Fitting a helical minibinder to a MarR family regulator

A protein surface rich in charged and polar groups poses a chemical problem: water already solvates it well, so a binder must replace the water it displaces with suitable partners. Our site, on a DNA-binding MarR family transcriptional regulator from Kutzneria, mixes acids, bases and neutral groups across helices, strands and loops.

The target sequence: MLSQQAPEPRLSYLVGRLDRALRLLIEDAVRPHGLTVPQYTTLSVLQRQTGLSNAQLARRAMTTPQSMSEVIAALTKAGLIRREADPAHGRIMRTELTPAGEAVLEKCEPLINEIEARMLTELSAGDRDRLPVLLRSCVRMLSSGSEN

The starting binder, a 74-residue minibinder: METLEEEIRQAENTLRRMIRMFARALRELAEAERLDPSSPENRRRREEARAAVRFRGRRARFAYRVLAWLRRQQ

Structure prediction before any mutation:
Amino acid sequence: MLSQQAPEPRLSYLVGRLDRALRLLIEDAVRPHGLTVPQYTTLSVLQRQTGLSNAQLARRAMTTPQSMSEVIAALTKAGLIRREADPAHGRIMRTELTPAGEAVLEKCEPLINEIEARMLTELSAGDRDRLPVLLRSCVRMLSSGSEN
Amino acid sequence: METLEEEIRQAENTLRRMIRMFARALRELAEAERLDPSSPENRRRREEARAAVRFRGRRARFAYRVLAWLRRQQ
């Protein structure tokens, strides 16, 4: 029986190795600021977008709804996020970043930038520009069947 | 992962919300600035209102930059 497997490693394996390496470095970078990786990721998502349900936020932060509830409780207790009434729809409560949450993200930003710069060291400028687009396309294709 | 068009719509909504919150912060600052400045409580209230305006301004500017970046991807 002959398999026609390619000799290069599987893309799924390479993605897993990259994910693990990033998570370990990010964890070390954010821990001195009192954050776990899911907490940091949640703040980063809320910096970019408001109005997300807990389920939407869990998906964006790559965790379960139960884990997201725990993350939200911890971030709220730390004063990094809060629930605020929507100015146009006064009975709608939305999770928002606080000034303290913004400040902790700013402290993390140069460390995260350094990690990403290190990751991209051997890539050309063109490859660096294309990488986010390619990754987003791959994630979208794997997610479309389950999220739609 | 949402389509680019869906991301743009959500960024537009985020920007709109941040602008509304910024406008509210400006109104609250105007109200706080009418209070008697000799009162320590009123001075503290004014300082908090000014900080809120600065925070909401930064949030709105960042939301604008996110939207601009997304539109360049079209």

The binder's first helix runs past target Q49, T50 and the stretch from E84 to A88. Its second helix meets target Q47, R48, T98, P99 and E102. All structures and effects on binding here are a computer model's predictions, plausible estimates rather than measurements. Each mutant is compared with the parent sequence, meaning the best design so far, and substitutions are always in the binder.

1. R58M scores below the parent sequence. Binder R58, in the second helix, forms a salt bridge with target E102. Methionine keeps a long side chain but has no charge, and the mutant cannot be placed reliably on the target. Since this is the only substitution, the charge pair probably helps to position the helix.

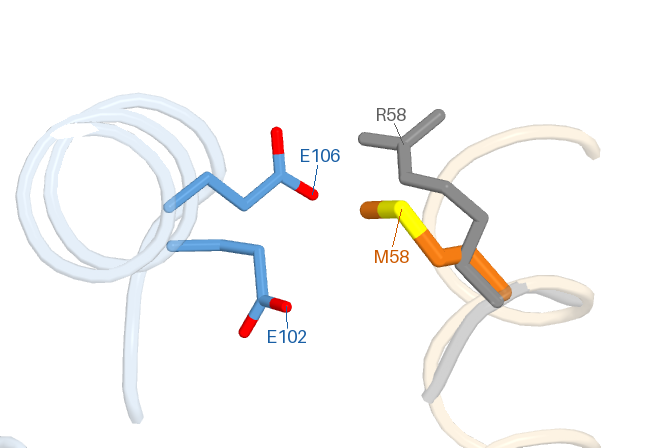
R58M near target E102 and E106, with the old side chain in gray, the new one in orange and target residues in blue. Here and below, any dashes link polar atoms that lie close in one sampled model; the text follows the consensus of the predictions, so the two can differ.

2. E7Y/M21I is inferior by the score. In the first helix, binder E7 pairs with target R136, while binder M21 rests against target E84 and P87. Tyrosine removes a charge, and branched isoleucine is less adaptable than methionine. The mutant's placement is uncertain, and either change could be responsible.

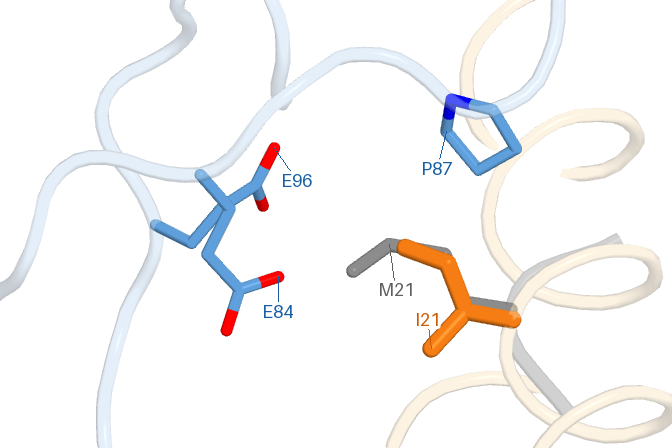
M21I with target E84, P87 and E96.

3. E7W/M21D/R56M falls far below the parent sequence. It removes the charges that pair binder E7 with target R136 and binder R56 with target E84. Aspartate at binder position 21 also brings an acid to a spot beside target E84, where repulsion is plausible. No dependable complex emerges, and the three effects cannot be separated.

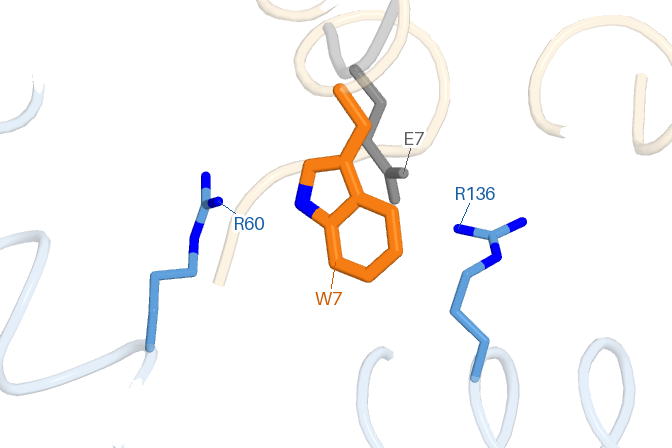
E7W with target R60 and R136.

4. N13S leaves the score essentially unchanged. Neither asparagine nor serine at this first-helix position keeps up a contact with the target, so exchanging one small polar group for another appears to matter little.

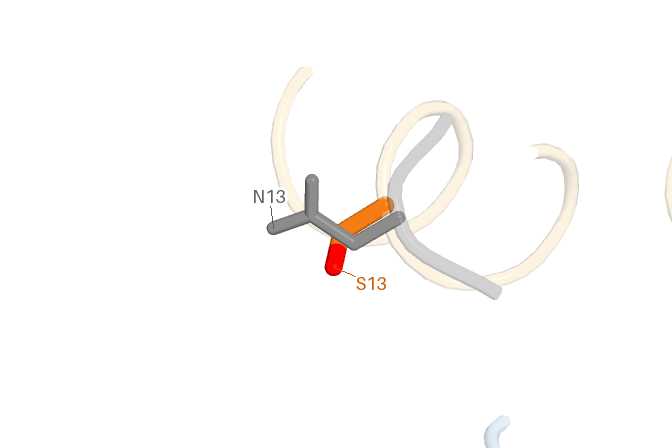
N13S, with no target residue near enough to draw.

5. E2Y scores level with the parent sequence, which is retained. Binder E2, in the N-terminal loop, forms a salt bridge with target R60; tyrosine lies against that arginine instead. The bridge from binder E7 to target R136 also disappears. Either the ring compensates or these charge pairs contribute little.

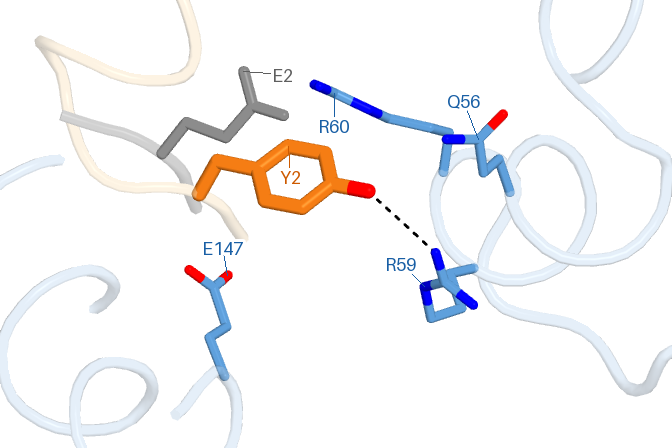
E2Y with target Q56, R59, R60 and E147.

6. Q10E/R17P/F55L is far inferior by the score. Binder Q10 hydrogen-bonds to target Q49 and R60, binder R17 pairs with target D86, and binder F55 covers target T98, P99 and E102. The mutant has no trustworthy position on the target. Proline is a natural suspect because it lacks the backbone NH that a helix needs, but it is not tested alone.

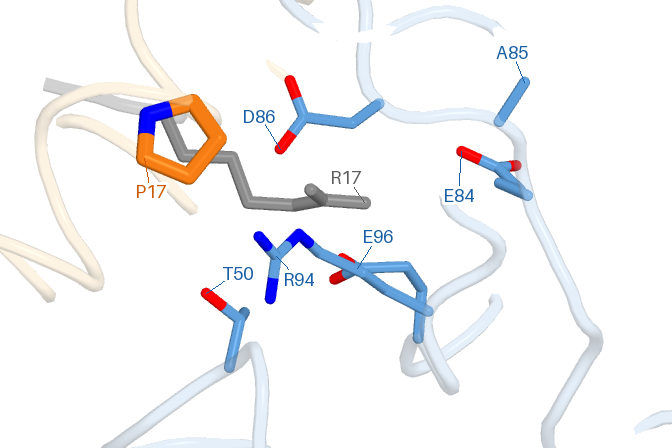
R17P, laid onto the earlier design's pose, with target T50, E84, A85, D86, R94 and E96.

7. V66Y scores above the parent sequence and takes its place. Valine in the binder's second helix only grazes target R48, whereas tyrosine is long enough to settle against it. Aromatic rings suit arginine's flat, charged end and its hydrocarbon stem, which probably explains the gain. The mutant comes out ahead even though binder Q10 loses its hydrogen bond to target Q49 and binder R20 its contact with target P87.

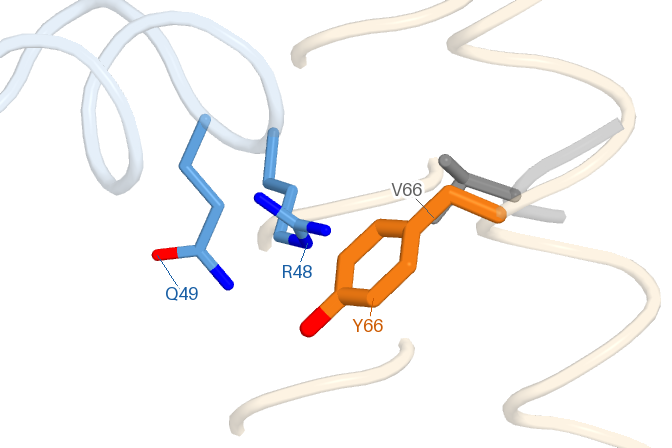
V66Y with target R48 and Q49.

8. Q10A/R58E is inferior to the new parent sequence by the score. Binder Q10 now only brushes target Q49, T50 and L52, and alanine retains just a faint contact with Q49. Glutamate at binder position 58 cannot pair with target E102 and finds no other lasting partner. The result agrees with R58M in favoring a positive charge there, although alanine may share the cost.

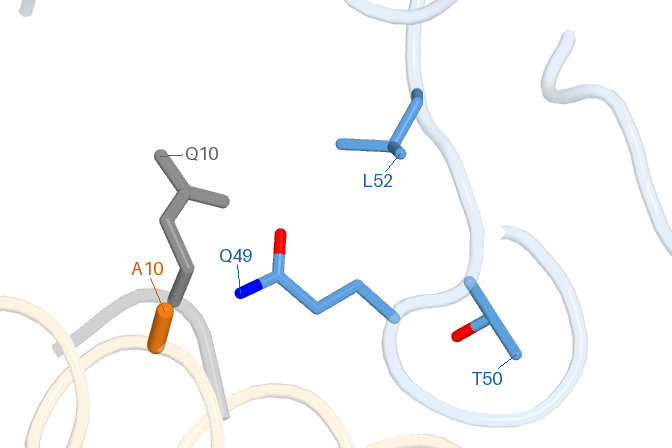
Q10A with target Q49, T50 and L52.

9. N13S, now on the Y66 background, again scores about the same and is not kept. Position 13 stays clear of the target with either side chain. Binder M1 gains a contact with target V139, without evident benefit.

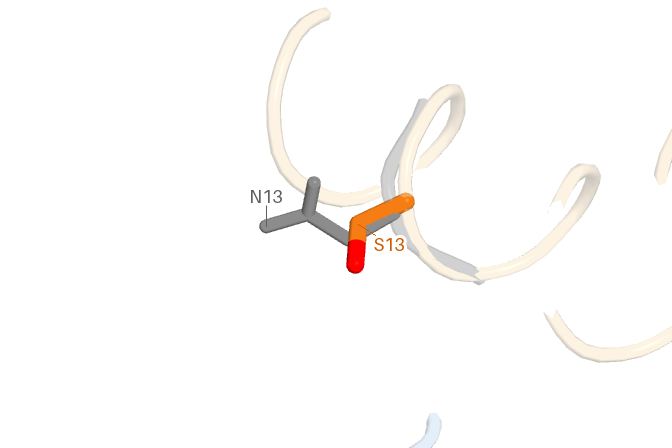
N13S in the Y66 background, with no target residue close enough to show.

10. L4N/F55L scores far below the parent sequence. Binder L4 makes only glancing contact with target R136 and R140, while binder F55 sits against target T98, P99 and E102. Leucine lacks phenylalanine's broad, flat face, and the complex can no longer be modelled with confidence. F55L has now appeared in two large declines, but always with other changes; here asparagine could also weaken the first helix.

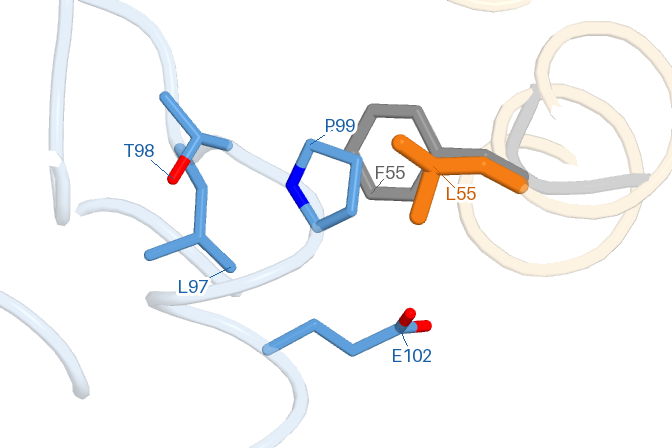
F55L, laid onto the earlier design's pose, with target L97, T98, P99 and E102.

11. With M1D/T14N/Y66V, the score drops far below that of the parent sequence. Binder M1 merely skims target S143, but binder T14 rests on target Q49 and hydrogen-bonds to the backbone of target T50. The return to valine gives up the ring against target R48. The mutant's placement is unreliable, and because the starting design docks with V66, that reversion alone is an insufficient explanation.

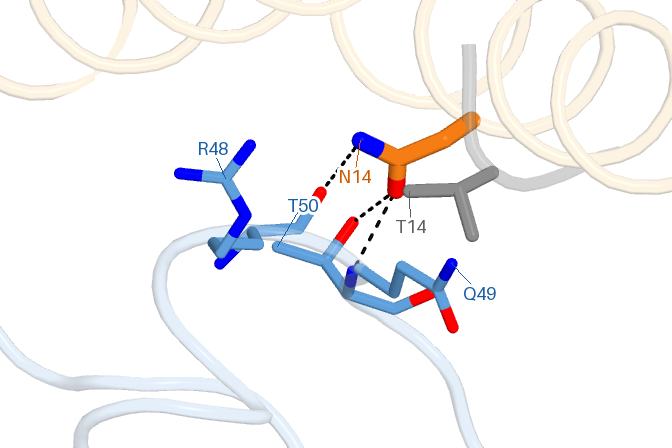
T14N with target R48, Q49 and T50.

12. Q10R/R17Y/R46L is far superior by the score and becomes the parent sequence. Binder R10 makes firm contact with target Q49 and L52, which glutamine only brushed, although it comes near the like charge of target R60. Binder R17 had paired with target D86 while sitting close to positive target R94. Tyrosine avoids that repulsion, spreads over target T50, D86, R94 and E96, and hydrogen-bonds to E96. Binder position 46 has no persistent target contact before or after. Elsewhere, binder R56 loses its bridge to target E84, and binder R20 nears target R94. The better fit at positions 10 and 17 is a plausible cause, but no substitution is isolated.

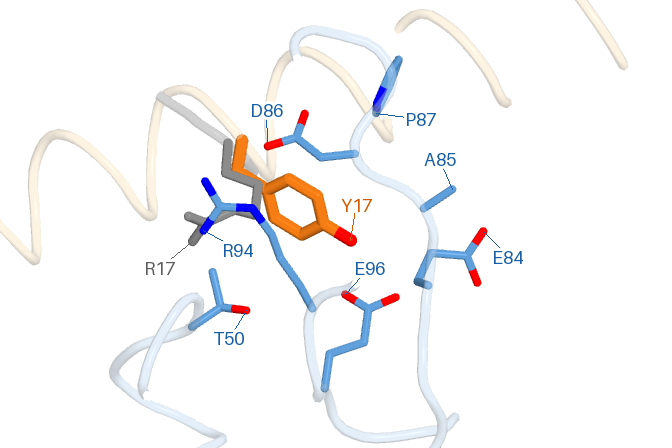
R17Y with target T50, E84, A85, D86, P87, R94 and E96.

13. E2P/N13S scores above the parent sequence, and both substitutions are carried forward. Proline, here in the binder's loop, gives up the salt bridge to target R60 and keeps only a light contact; binder E7 pairs with R60 instead. Binder S13 just reaches target R94, and binder T14 loses some contact with target T50. The neutral results for N13S alone hint at a role for proline, but they come from other backgrounds, so the credit remains uncertain.

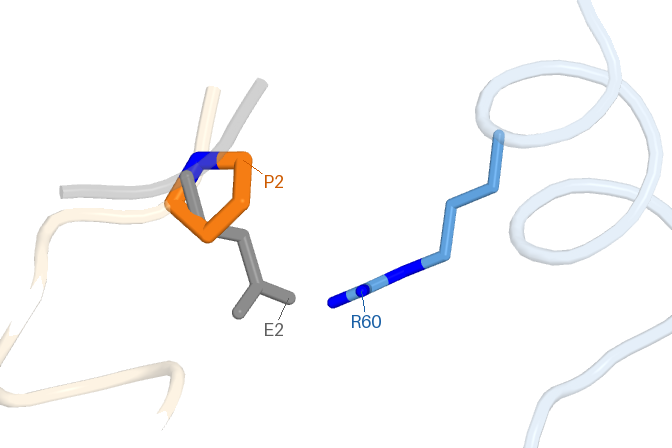
E2P with target R60.

14. R56N is inferior by the score. In the current parent sequence, binder R56 forms a salt bridge with target E96, despite lying near positive target R82. Short, neutral asparagine holds no regular contact, which suggests that the attraction outweighs the repulsion. New contacts from binder P2 to target E147 and from binder R59 to the backbone of target L46 do not make up the difference.

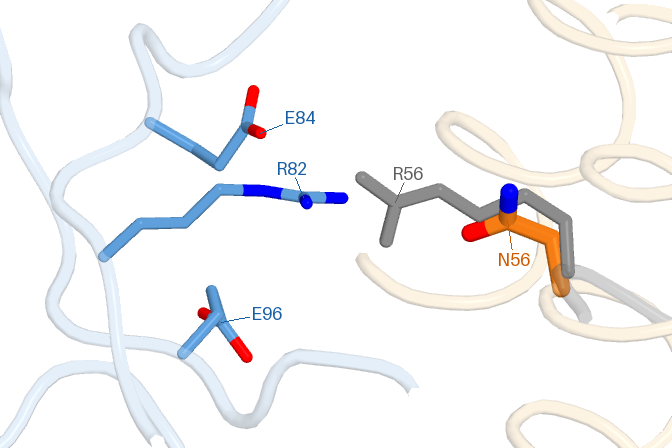
R56N with target R82, E84 and E96.

15. E7A/M21Q/R24P scores below the parent sequence. Alanine loses binder E7's hydrogen bond to target Q49 and its bridge to target R60. Binder Q21 keeps methionine's contact with target P87 and hydrogen-bonds to the backbone of target A85, but leaves target E84. Binder P24 trades arginine's bridge with E84 for contact with P87 and may strain the helix. Binder Y17 also shifts its hydrogen bond from target E96 to E84, and binder R56 loses its bridge to E96. The polar network changes too widely to blame one substitution.

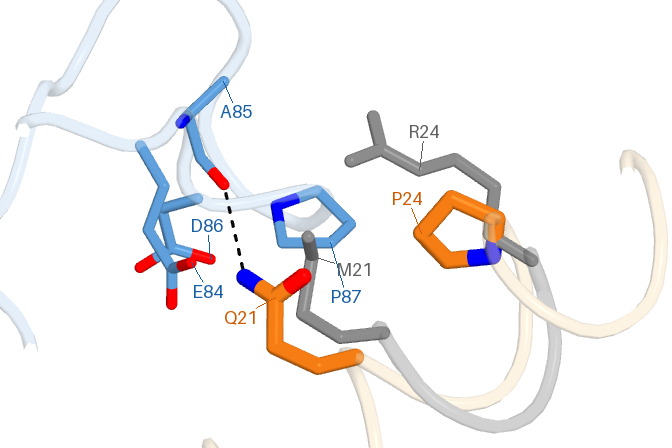
M21Q and R24P with target E84, A85, D86 and P87.

16. F55Y proves inferior by the score. Tyrosine keeps the ring's contacts with target T98, P99 and E102 and adds a hydrogen bond to the backbone of target L97. Binder R59 gains one to the backbone of target L46 as well. The contacts do not explain the decline; perhaps removing water from the hydroxyl costs more than its new bond returns.

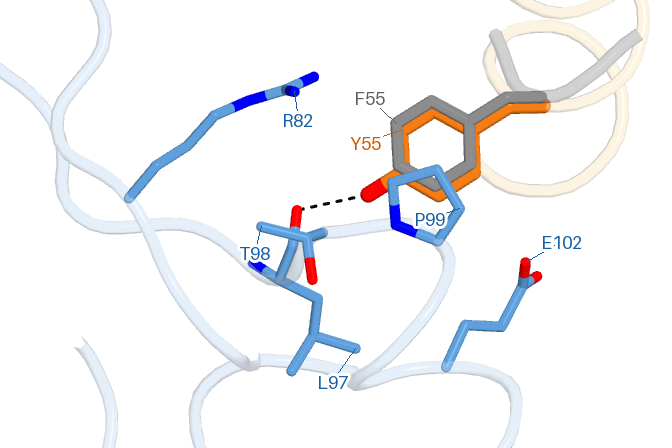
F55Y with target R82, L97, T98, P99 and E102.

17. Y17K/R20V scores far below the parent sequence. Lysine abandons binder Y17's contacts with target T50, D86, R94 and E96. Valine gives up binder R20's salt bridge to target D86 and its contact with target A88. Both new side chains meet only target P87. Losing the ring and the charge pair together probably accounts for the decline, though their shares are unknown.

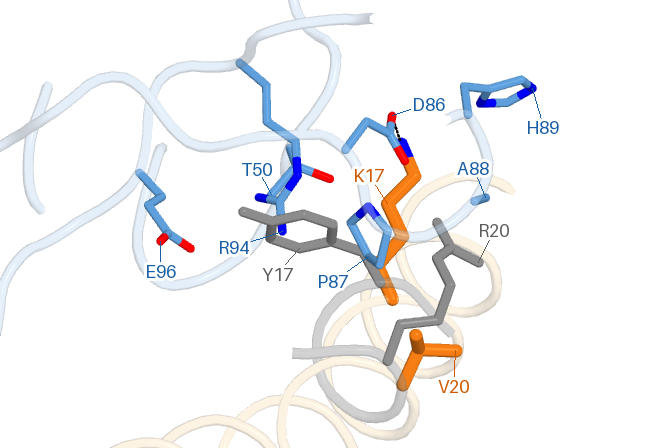
Y17K and R20V with target T50, D86, P87, A88, H89, R94 and E96.

18. T14Q scores below the parent sequence. Like threonine, glutamine lies against target Q49 and hydrogen-bonds to the backbone of target T50, and it adds contact and a further hydrogen bond with T50. However, binder R10 loses its contact with target L52. The longer side chain may disturb its neighbor or be costly to immobilize.

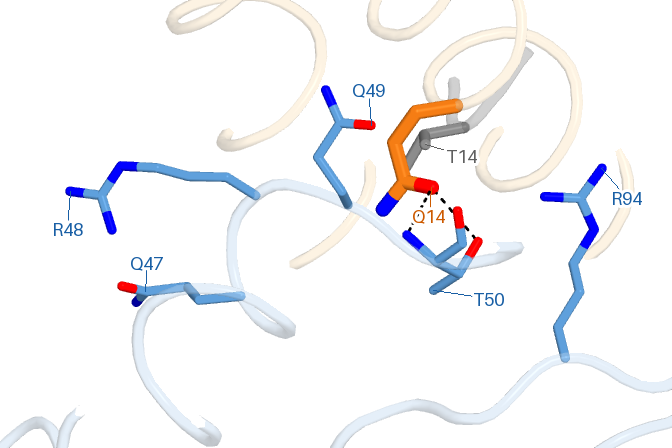
T14Q with target Q47, R48, Q49, T50 and R94.

The best design overall is mutant 13, which differs from the start by E2P/Q10R/N13S/R17Y/R46L/V66Y. It scores far above the starting binder, and its interface is predicted with confidence.

The final sequence: MPTLEEEIRRAESTLRYMIRMFARALRELAEAERLDPSSPENRRRLEEARAAVRFRGRRARFAYRYLAWLRRQQ

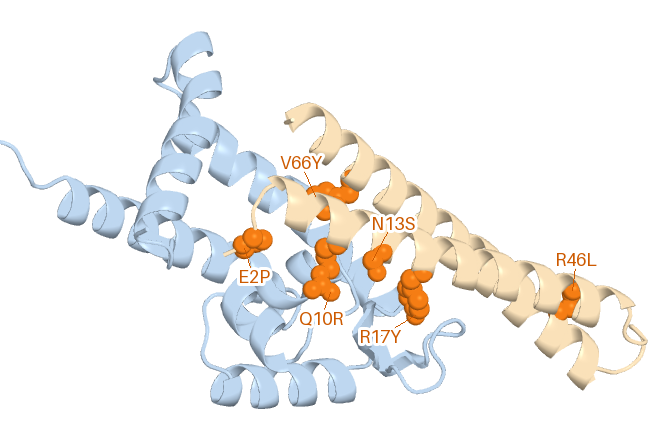
The whole final complex, with the target in pale blue, the binder in pale orange and side chains that differ from the start as orange spheres.

For this target, the predictions favor aromatic rings supported by well-placed charges. In the binder's second helix, single substitutions support tyrosine at 66 against target R48, phenylalanine at 55 over target T98 and P99, and arginines at 56 and 58 for target E96 and E102. Binder R59 and F62 also meet the target around Q47, but are untested.

In the first helix, compact threonine is preferred at 14, beside target Q49 and T50. Combined substitutions point, less certainly, to tyrosine at 17 across target D86, R94 and E96, and to a long arginine at 10 reaching target L52. They also favor keeping glutamate at 7 for target R60, flexible methionine at 21 against target P87, and arginines at 20 and 24 for target D86 and E84. Binder positions 2 and 13 appear more tolerant.

The predictions argue against removing the charge at binder position 56 or 58 and, more tentatively, against shrinking the interface rings or placing proline within the first helix. They also discourage enlarging a well-fitted side chain just to add a hydrogen bond: F55Y and T14Q each gain one, and each scores below its parent sequence.